Side-chain substitutions in a minibinder against a Campylobacter DUF177 protein

The starting design was a 77-residue minibinder, modelled with its helix and several strands and loops set against a DUF177 domain-containing protein from Campylobacter. Every structure and every verdict on binding here came from computation, not measurement.

Target sequence: MKIAFAKVANKNIDFELKDKNLNFSGILKRLDPKLVECLGKMKGEISYICDRCGCEMTLPVDQDVKLILSEGIYVDKENELSDTMEFFDGDIDLNEVFKSELEAFKSDYFYCENCRNL

Starting binder sequence: GSPWEVLLRELNRDGEIIIEVERSLLYPEYKVWFRDPKGVPHLYFYDLNEGRVHDENGNLVPQVIARIVLRILRRAQ

Folding the sequences together gives this model.
């Protein structure tokens, strides 16, 4: 799902994407001529492999998303360490945002019931 | 070695370091080291003047990598 940066104006744009048992939904809000804020939630479940023992598990997902979407290069002059994605073709690719959120979530350690309390 | 100040050090349940954030005493930058769940080590830098994450060669990084590094840096604040 692609939405042009120019289409995000004075009114917020709602979005919703689904992938299996995972939902990504929220709003796009114009911040300035080059910046759009994505405020959303990624919620549901994914299949996962325990990071200690390797057993299959279901990992619940309930993540708030606050992301700056930049039309071109983003410069964080205030060093706010803002979470940011850059796009260069004039469109916001919400499928790419969704994939990036899931990949970032999976960069942490998760353990099954048997490993969680060690 | 270089004059770095450690700001954050996190260990896994086995006592191994999995995250280390350092601030350079000479340059406006952070150094971010972490080990992913597959055991692969990663080393990235944040340039305070440019407000951007880069690798050890000064190249820009994939967006998901930048987001992971920024998440770690926010924890070190």
């Amino acid at each position: 799902m692609k939405i042009a940066f120019a289409k995000v104006a004075n009114k917020n744009i709602d979005f919703e994407l689904k992938d299996k048992n995972l939902n990504f939904s929220g709003i796009l809000k114009r911040l300035d001529p080059k910046l759009v804020e994505c405020l959303g939630k990624m919620k549901g479940e994914i299949s996962y492999i325990c990071d200690r023992c390797g057993c299959e598990m279901t990992l619940p997902v309930d993540q708030d998303v606050k992301l700056i979407l930049s039309e071109g290069i983003y410069v964080d002059k205030e060093n706010e360490l803002s979470d940011t994605m850059e796009f260069f073709d004039g469109d916001i690719d919400l499928n790419e945002v969704f994939k990036s959120e899931l990949e970032a979530f999976k960069s942490d350690y998760f353990y099954c019931e048997n490993c969680r309390n060690l | 070695g270089s004059p770095w100040e450690v700001l954050l050090r996190e260990l896994n349940r086995d006592g191994e370091i999995i995250i280390e954030v350092e601030r350079s005493l000479l340059y406006p930058e952070y150094k971010v080291w972490f080990r992913d769940p597959k055991g692969v080590p990663h080393l990235y830098f944040y340039d305070l003047n440019e407000g951007r994450v880069h690798d050890e060669n000064g190249n820009l990084v994939p967006q998901v990598i930048a987001r992971i590094v920024l998440r770690i840096l926010r924890r070190a604040q």

On the binder's helix, Arg67 formed salt bridges with target Asp83 and Glu101, and Arg71 hydrogen-bonded to the backbone of target Ala104. Binder Tyr46, Leu70, Leu73, Arg74 and Gln77 gathered around target Leu81, while binder Ile18, Arg35, Asp36 and Pro37 met target Tyr109. Each mutant was made from, and compared with, the current lead, initially this design.

The first mutant changed Ile18 to Met, Leu48 to Ala and Leu73 to Gln, and was a poorer predicted binder. The original residues had rested against target Tyr109, Asn79 and Leu81, respectively. No reliable complex emerged, so the new contacts were unknown, but shortening one leucine and making another polar may have cost packing.

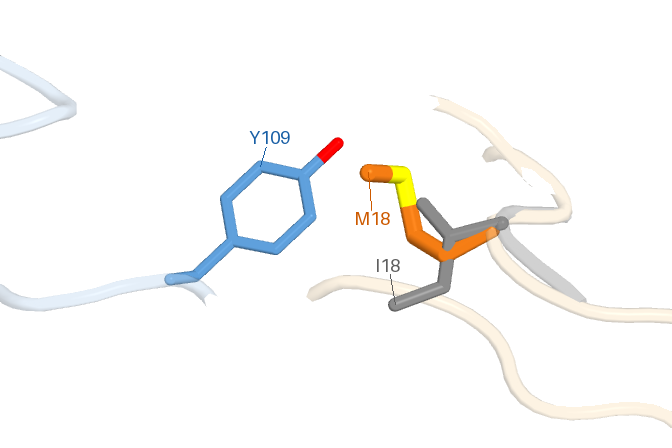
Ile18 to Met near target Tyr109, overlaid on the lead's pose, with the old side chain gray, the new one orange and target residues blue. Only one of the repeated predictions is pictured each time, with dashes for its possible hydrogen bonds; a bond that most other predictions lack is treated as absent in the text.

With Leu48 to Met, Glu50 to Arg and Arg52 to Leu, predicted affinity was lower. Binder Arg52, on a strand, had paired with target Glu86 and hydrogen-bonded to the backbone of target Tyr74. A leucine side chain can do neither, although the mutant's placement was uncertain and the loop substitutions may also have contributed.

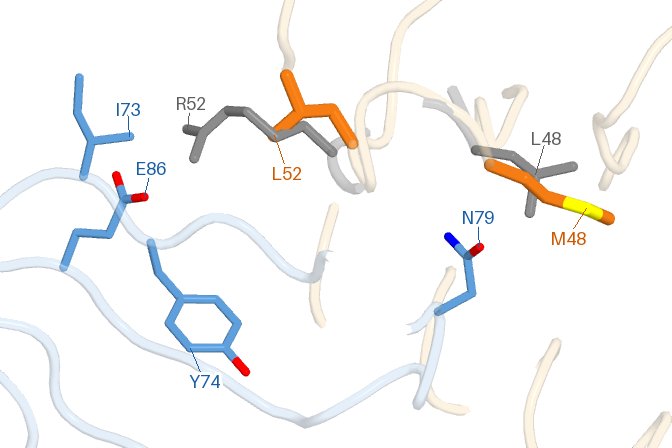
Leu48 to Met and Arg52 to Leu, with target Ile73, Tyr74, Asn79 and Glu86.

A mutant combining Arg13 to Gln, Arg67 to Tyr and Gln77 to Tyr underperformed in silico. Tyrosine at 67 removed the positive charge facing target Asp83 and Glu101, while the other substitutions altered loop residues touching target Tyr111 and Leu81. Without a dependable model of the complex, these effects could not be separated.

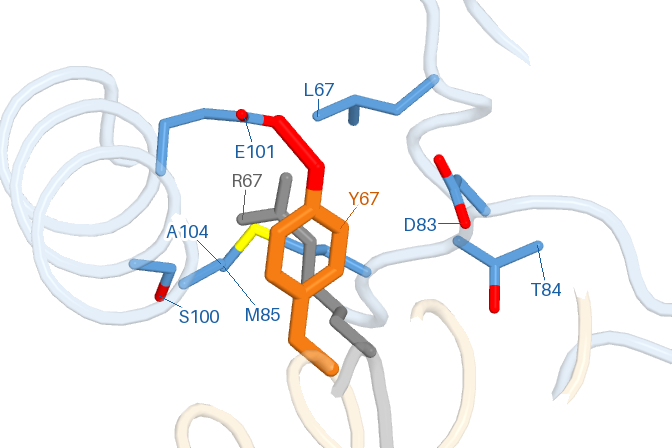
Arg67 to Tyr among target Leu67, Asp83, Ser100 and Glu101.

Changing Leu48 to Thr, Leu70 to Phe and Arg71 to Pro weakened the modelled interaction. Leu70 had leaned on target Leu81, and Arg71 on target Ala104. Proline lacks the backbone amide hydrogen that a helix uses, so it may have distorted this stretch, but the prediction was too uncertain to show it.

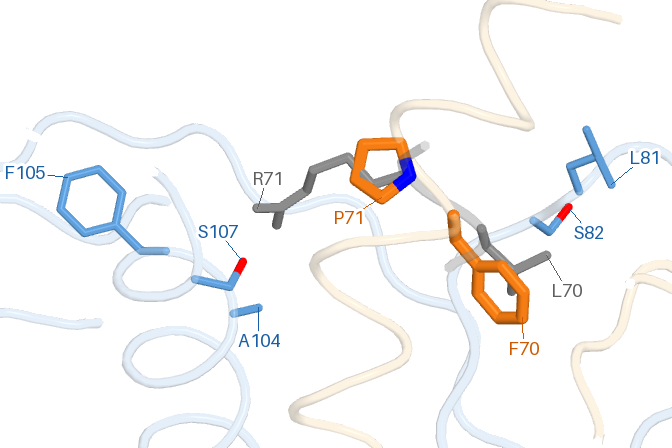
Leu70 to Phe and Arg71 to Pro, overlaid on the lead's pose near target Leu81, Ala104 and Phe105.

Asp36 to Val, Arg52 to Tyr and Gln63 to His together left predicted affinity about the same. Tyr52 made no lasting contact, and His63 kept target Met85 but let go of Glu86. The hydrogen bonds from the backbone of binder residues 35 and 36 to target Tyr109 disappeared, while Val36 replaced Pro37 against target Ser107. These polar contacts thus seemed dispensable in this combination, though the mutant was not kept.

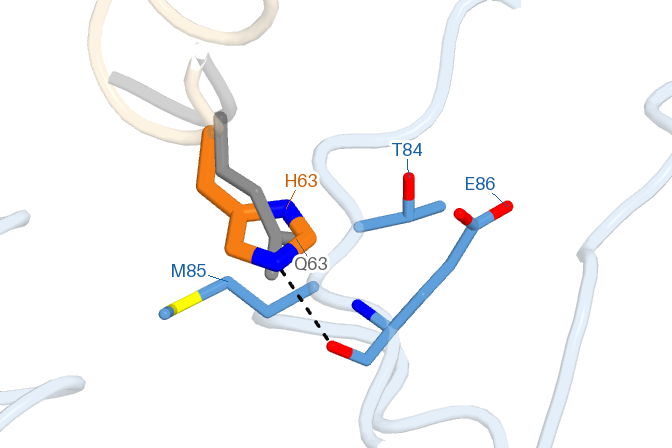
Gln63 to His beside target Thr84, Met85 and Glu86.

The next mutant, Ile18 to Val, Pro37 to Lys and Arg67 to Ser, performed on a par with the current lead in silico. The shorter Val18 only grazed target Tyr109, and Ser67 gave up the arginine's salt bridges. Lys37, however, paired with target Asp51 and hydrogen-bonded to target Tyr48 and the backbone of Lys106 and Asp108. Gains at this loop may have offset losses on the helix. The lead was unchanged.

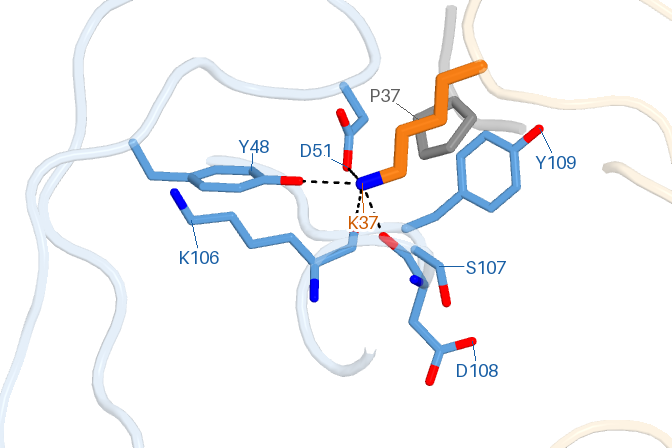
Pro37 to Lys with target Tyr48, Asp51, Lys106 and Asp108.

Predicted affinity fell with Ile18 to Val, Ile68 to Ala and Arg74 to Lys. All three shortened side chains that had touched the target, at Tyr109, Ser107 and Leu81, respectively, and no clear binding arrangement remained. Val18 had been tolerated in the preceding combination, which cast some suspicion on the helix substitutions.

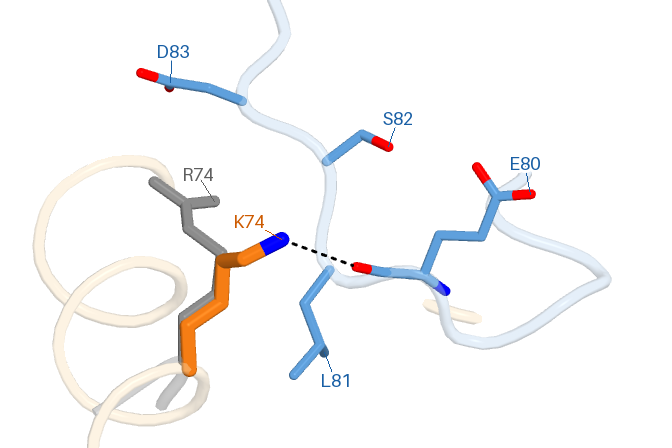
Arg74 to Lys near target Glu80, Leu81, Ser82 and Asp83.

Ile18 to Thr, Val64 to His and Arg67 to Ile produced a poorer predicted binder. Its position on the target was unresolved. More polar residues had replaced those lying against target Tyr109 and Glu103, and a hydrocarbon had replaced the charge between target Asp83 and Glu101, so the chemistry was plausibly mismatched in several places.

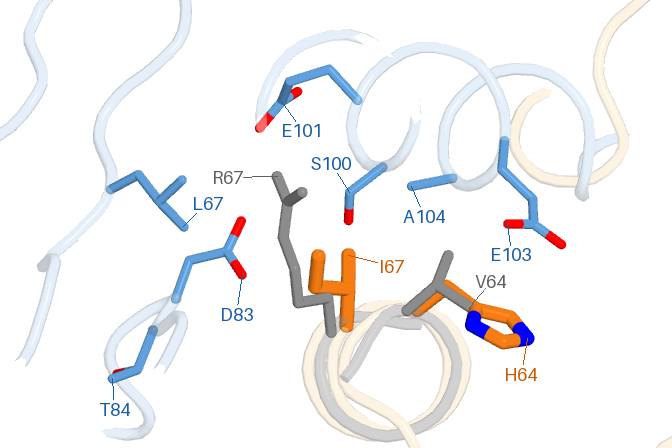
Arg67 to Ile and Val64 to His, overlaid on the lead's pose near target Asp83, Glu101 and Glu103.

When Asp36 to Phe, Leu48 to Thr and Gln63 to Ile were combined, the modelled interaction became weaker. Gln63 had hydrogen-bonded to the backbone of target Glu86, which an isoleucine side chain cannot do. Yet earlier mutants had lost that bond without a net penalty, and no trustworthy structure was available to suggest another cause.

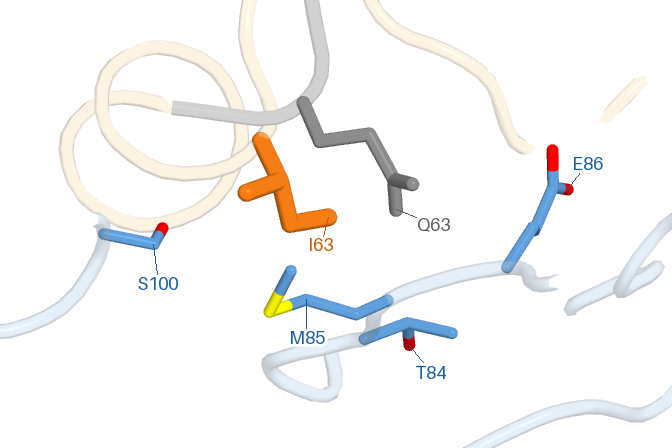
Gln63 to Ile, overlaid on the lead's pose beside target Thr84, Met85 and Glu86.

The single substitution Pro37 to Val underperformed in silico. Proline had nestled against target Asp51, Ser107 and Tyr109, whereas the mutant could not be placed with confidence. Because proline restricts the backbone, it may have held the loop in a shape that this particular lead needed.

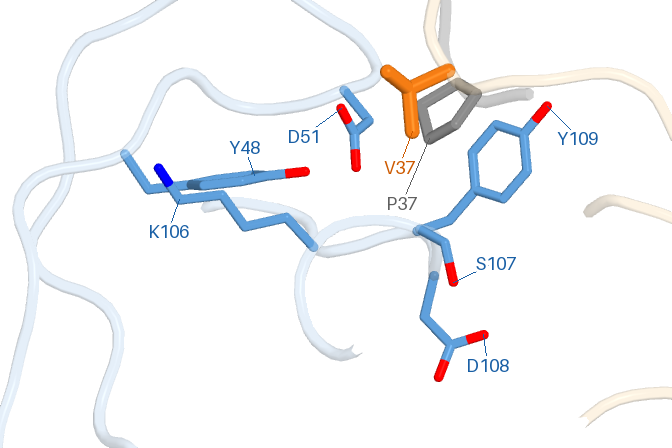
Pro37 to Val with target Asp51, Ser107 and Tyr109.

Arg13 to Lys, Gln63 to Tyr and Arg71 to Val lowered predicted affinity. The original residues had touched target Tyr111, Met85 and Ala104, among others, and their replacements' contacts could not be established. Valine is short and favors helices poorly, making position 71 a possible, unproven source of the loss.

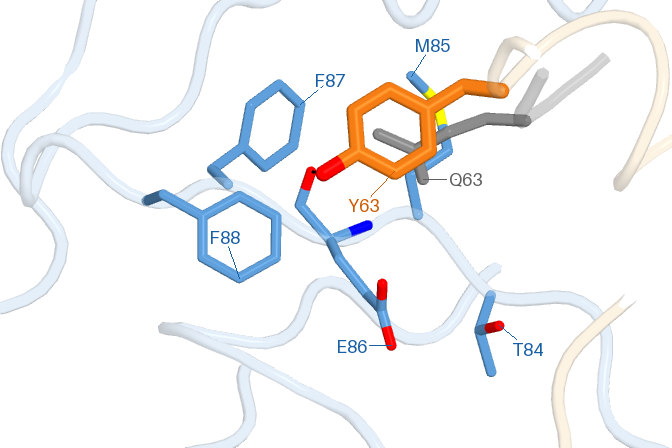
Gln63 to Tyr alongside target Met85, Glu86, Phe87 and Phe88.

A mutant carrying Asp14 to Leu, Arg67 to Ser and Leu73 to Ile was a poorer predicted binder. It had no well-defined fit, and it lacked the charges that had paired with target Arg52, Asp83 and Glu101. Ser67 had been tolerated alongside Lys37, but here there may have been nothing to compensate for it.

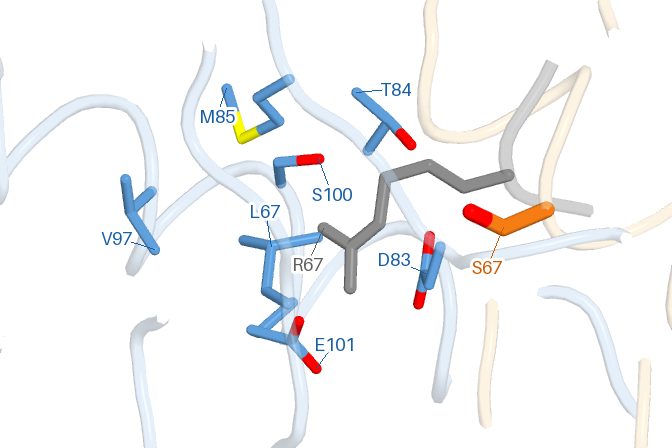
Arg67 to Ser, overlaid on the lead's pose near target Asp83, Ser100 and Glu101.

Arg71 to Met, made alone, weakened the modelled interaction. Arginine had both lain against target Ala104 and hydrogen-bonded to its backbone. Methionine is long and suits a helix, so the result suggested that arginine's charged, hydrogen-bonding tip mattered, although the mutant's own contacts were uncertain.

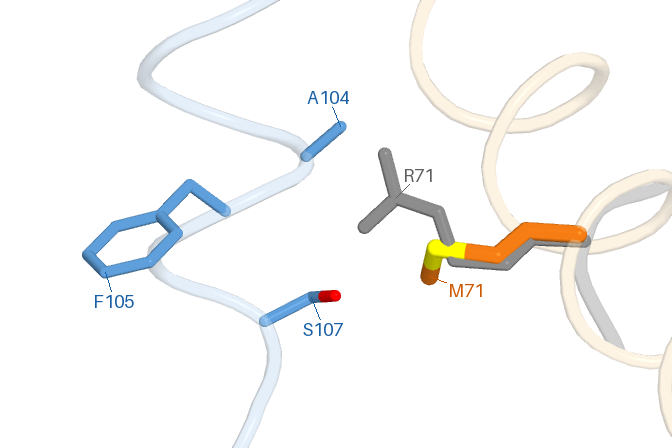
Arg71 to Met beside target Ala104, Phe105 and Ser107.

Arg13 to Pro, also made alone, strengthened the modelled interaction. This loop arginine had touched target Tyr111 and Arg116 and hydrogen-bonded to the backbone of target Cys115 and Arg116. Proline kept only the packing against Tyr111, so the contacts did not explain the gain; a stiffer loop was one possibility. This mutant became the current lead.

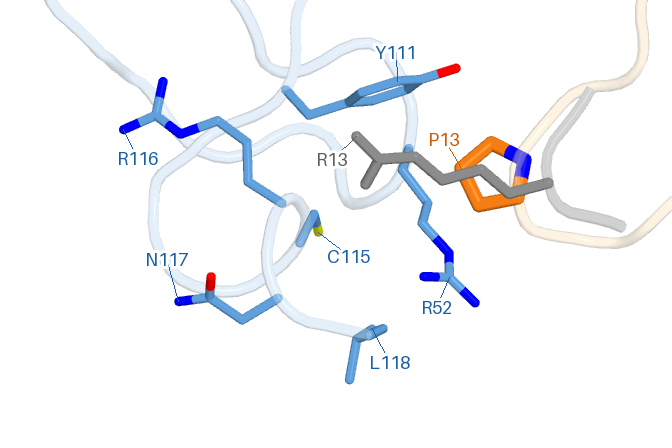
Arg13 to Pro with target Tyr111, Cys115 and Arg116.

On that background, Arg74 to Val gave a far poorer predicted binder. Arg74, near the end of the helix, had rested on target Leu81 and hydrogen-bonded to its backbone. No convincing complex was found with valine, whose side chain presumably lacked both the reach and the hydrogen-bond donor needed there.

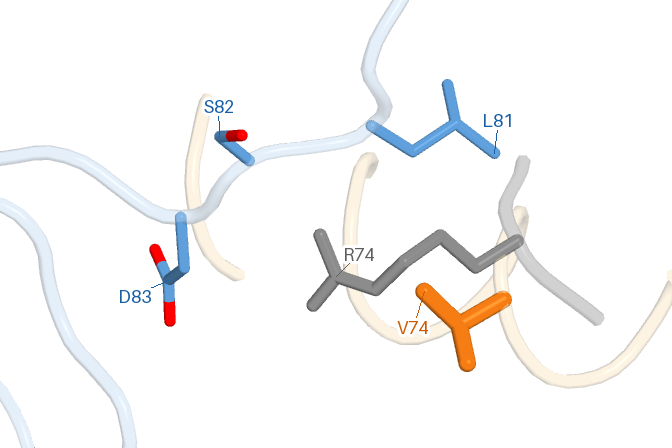
Arg74 to Val near target Leu81, Ser82 and Asp83.

The combination of Trp4 to Tyr, Tyr46 to Arg and Ile72 to Lys outperformed the current lead in silico. On its strand, Arg46 stayed against target Leu81 and exchanged tyrosine's hydrogen bond to target Asn79 for a salt bridge with Asp76. On the helix, where Ile72 had made no stable contact, Lys72 paired with target Asp108 and hydrogen-bonded to the backbone of Ser107. Position 4 had no steady contact before or after.

Nearby, binder Leu48 and Glu50 formed backbone-to-backbone hydrogen bonds with target Asn79 and Asp76, and binder Tyr30 bonded to Asn79, while Arg74 lost its packing on target Leu81. Matching acidic target residues with positive charges probably helped, though no substitution was isolated. All three were carried forward.

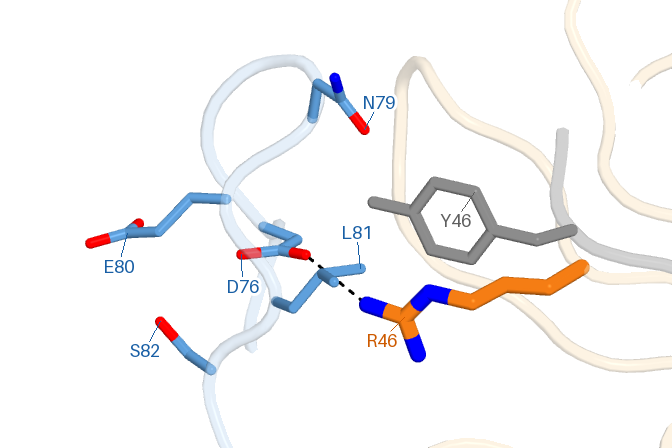
Tyr46 to Arg with target Asp76, Asn79 and Leu81.

With Leu11 to Pro, Pro37 to Val and Val64 to Leu, predicted affinity was far higher. In the current lead, Pro37 had touched only target Asp51, whereas Val37 also reached Tyr109. The longer Leu64 kept target Glu103 and added Ala104. Position 11 made no consistent contact with either side chain. Elsewhere, binder Pro13 and Asp14 settled against target Arg52, and binder Ile19 against target Tyr109. The hydrogen bonds from binder Tyr30 and Asp36 were lost, as was the packing of Gln63 on target Glu86.

Broader packing may have outweighed those losses. Since Pro37 to Val alone had lowered the starting design's predicted affinity, either its effect depended on the surrounding sequence or its companions more than covered its cost. All three substitutions were kept.

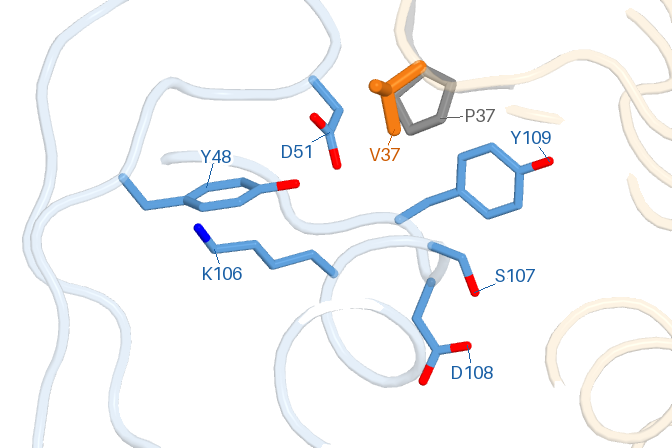
Pro37 to Val among target Tyr48, Asp51 and Tyr109.

This mutant was the best overall and a far better predicted binder than the starting design. It carried Trp4 to Tyr, Leu11 to Pro, Arg13 to Pro, Pro37 to Val, Tyr46 to Arg, Val64 to Leu and Ile72 to Lys.

Final binder sequence: GSPYEVLLREPNPDGEIIIEVERSLLYPEYKVWFRDVKGVPHLYFRDLNEGRVHDENGNLVPQLIARIVLRKLRRAQ

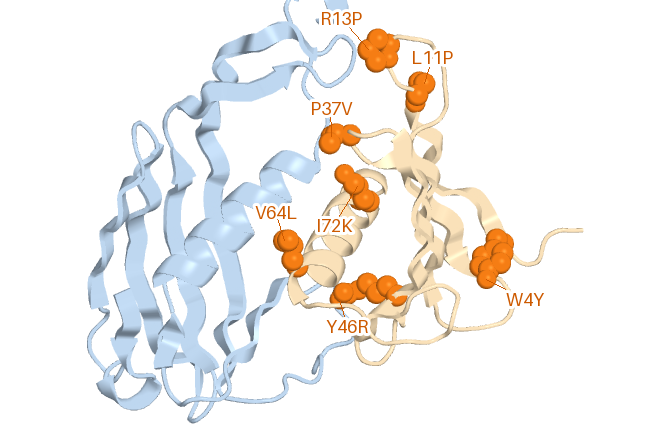
The final complex, with the target pale blue, the binder pale orange and side chains that differ from the start as orange spheres.

Taken together, the predictions favored long, positively charged side chains facing this target's acidic residues and exposed backbone. In the final model, binder Arg46 paired with target Asp76, binder Arg52 with target Glu86, Arg67 with target Asp83 and Glu101, and Arg71 with target Asp108. Binder Arg71, Lys72 and Arg74 also hydrogen-bonded to the target backbone at Ala104, Ser107 and Leu81. The evidence was firmest for Arg71 and Arg74, where single nonpolar replacements lowered predicted affinity, while the arginines at 52 and 67 were replaceable in some combinations.

Around these charges, the predictions favored proline at binder position 13 against target Tyr111, and the best model retained Asp14 opposite target Arg52. Nonpolar packing came from binder Ile18, Ile19 and Val37 around target Tyr109, Leu64 against target Ala104, and Leu70 against target Leu81. The predictions argued against stripping the helix of its hydrogen-bonding arginines and, less directly, against shortening its packing residues or putting proline in it. At position 37, they supported no side chain independently of the rest of the binder.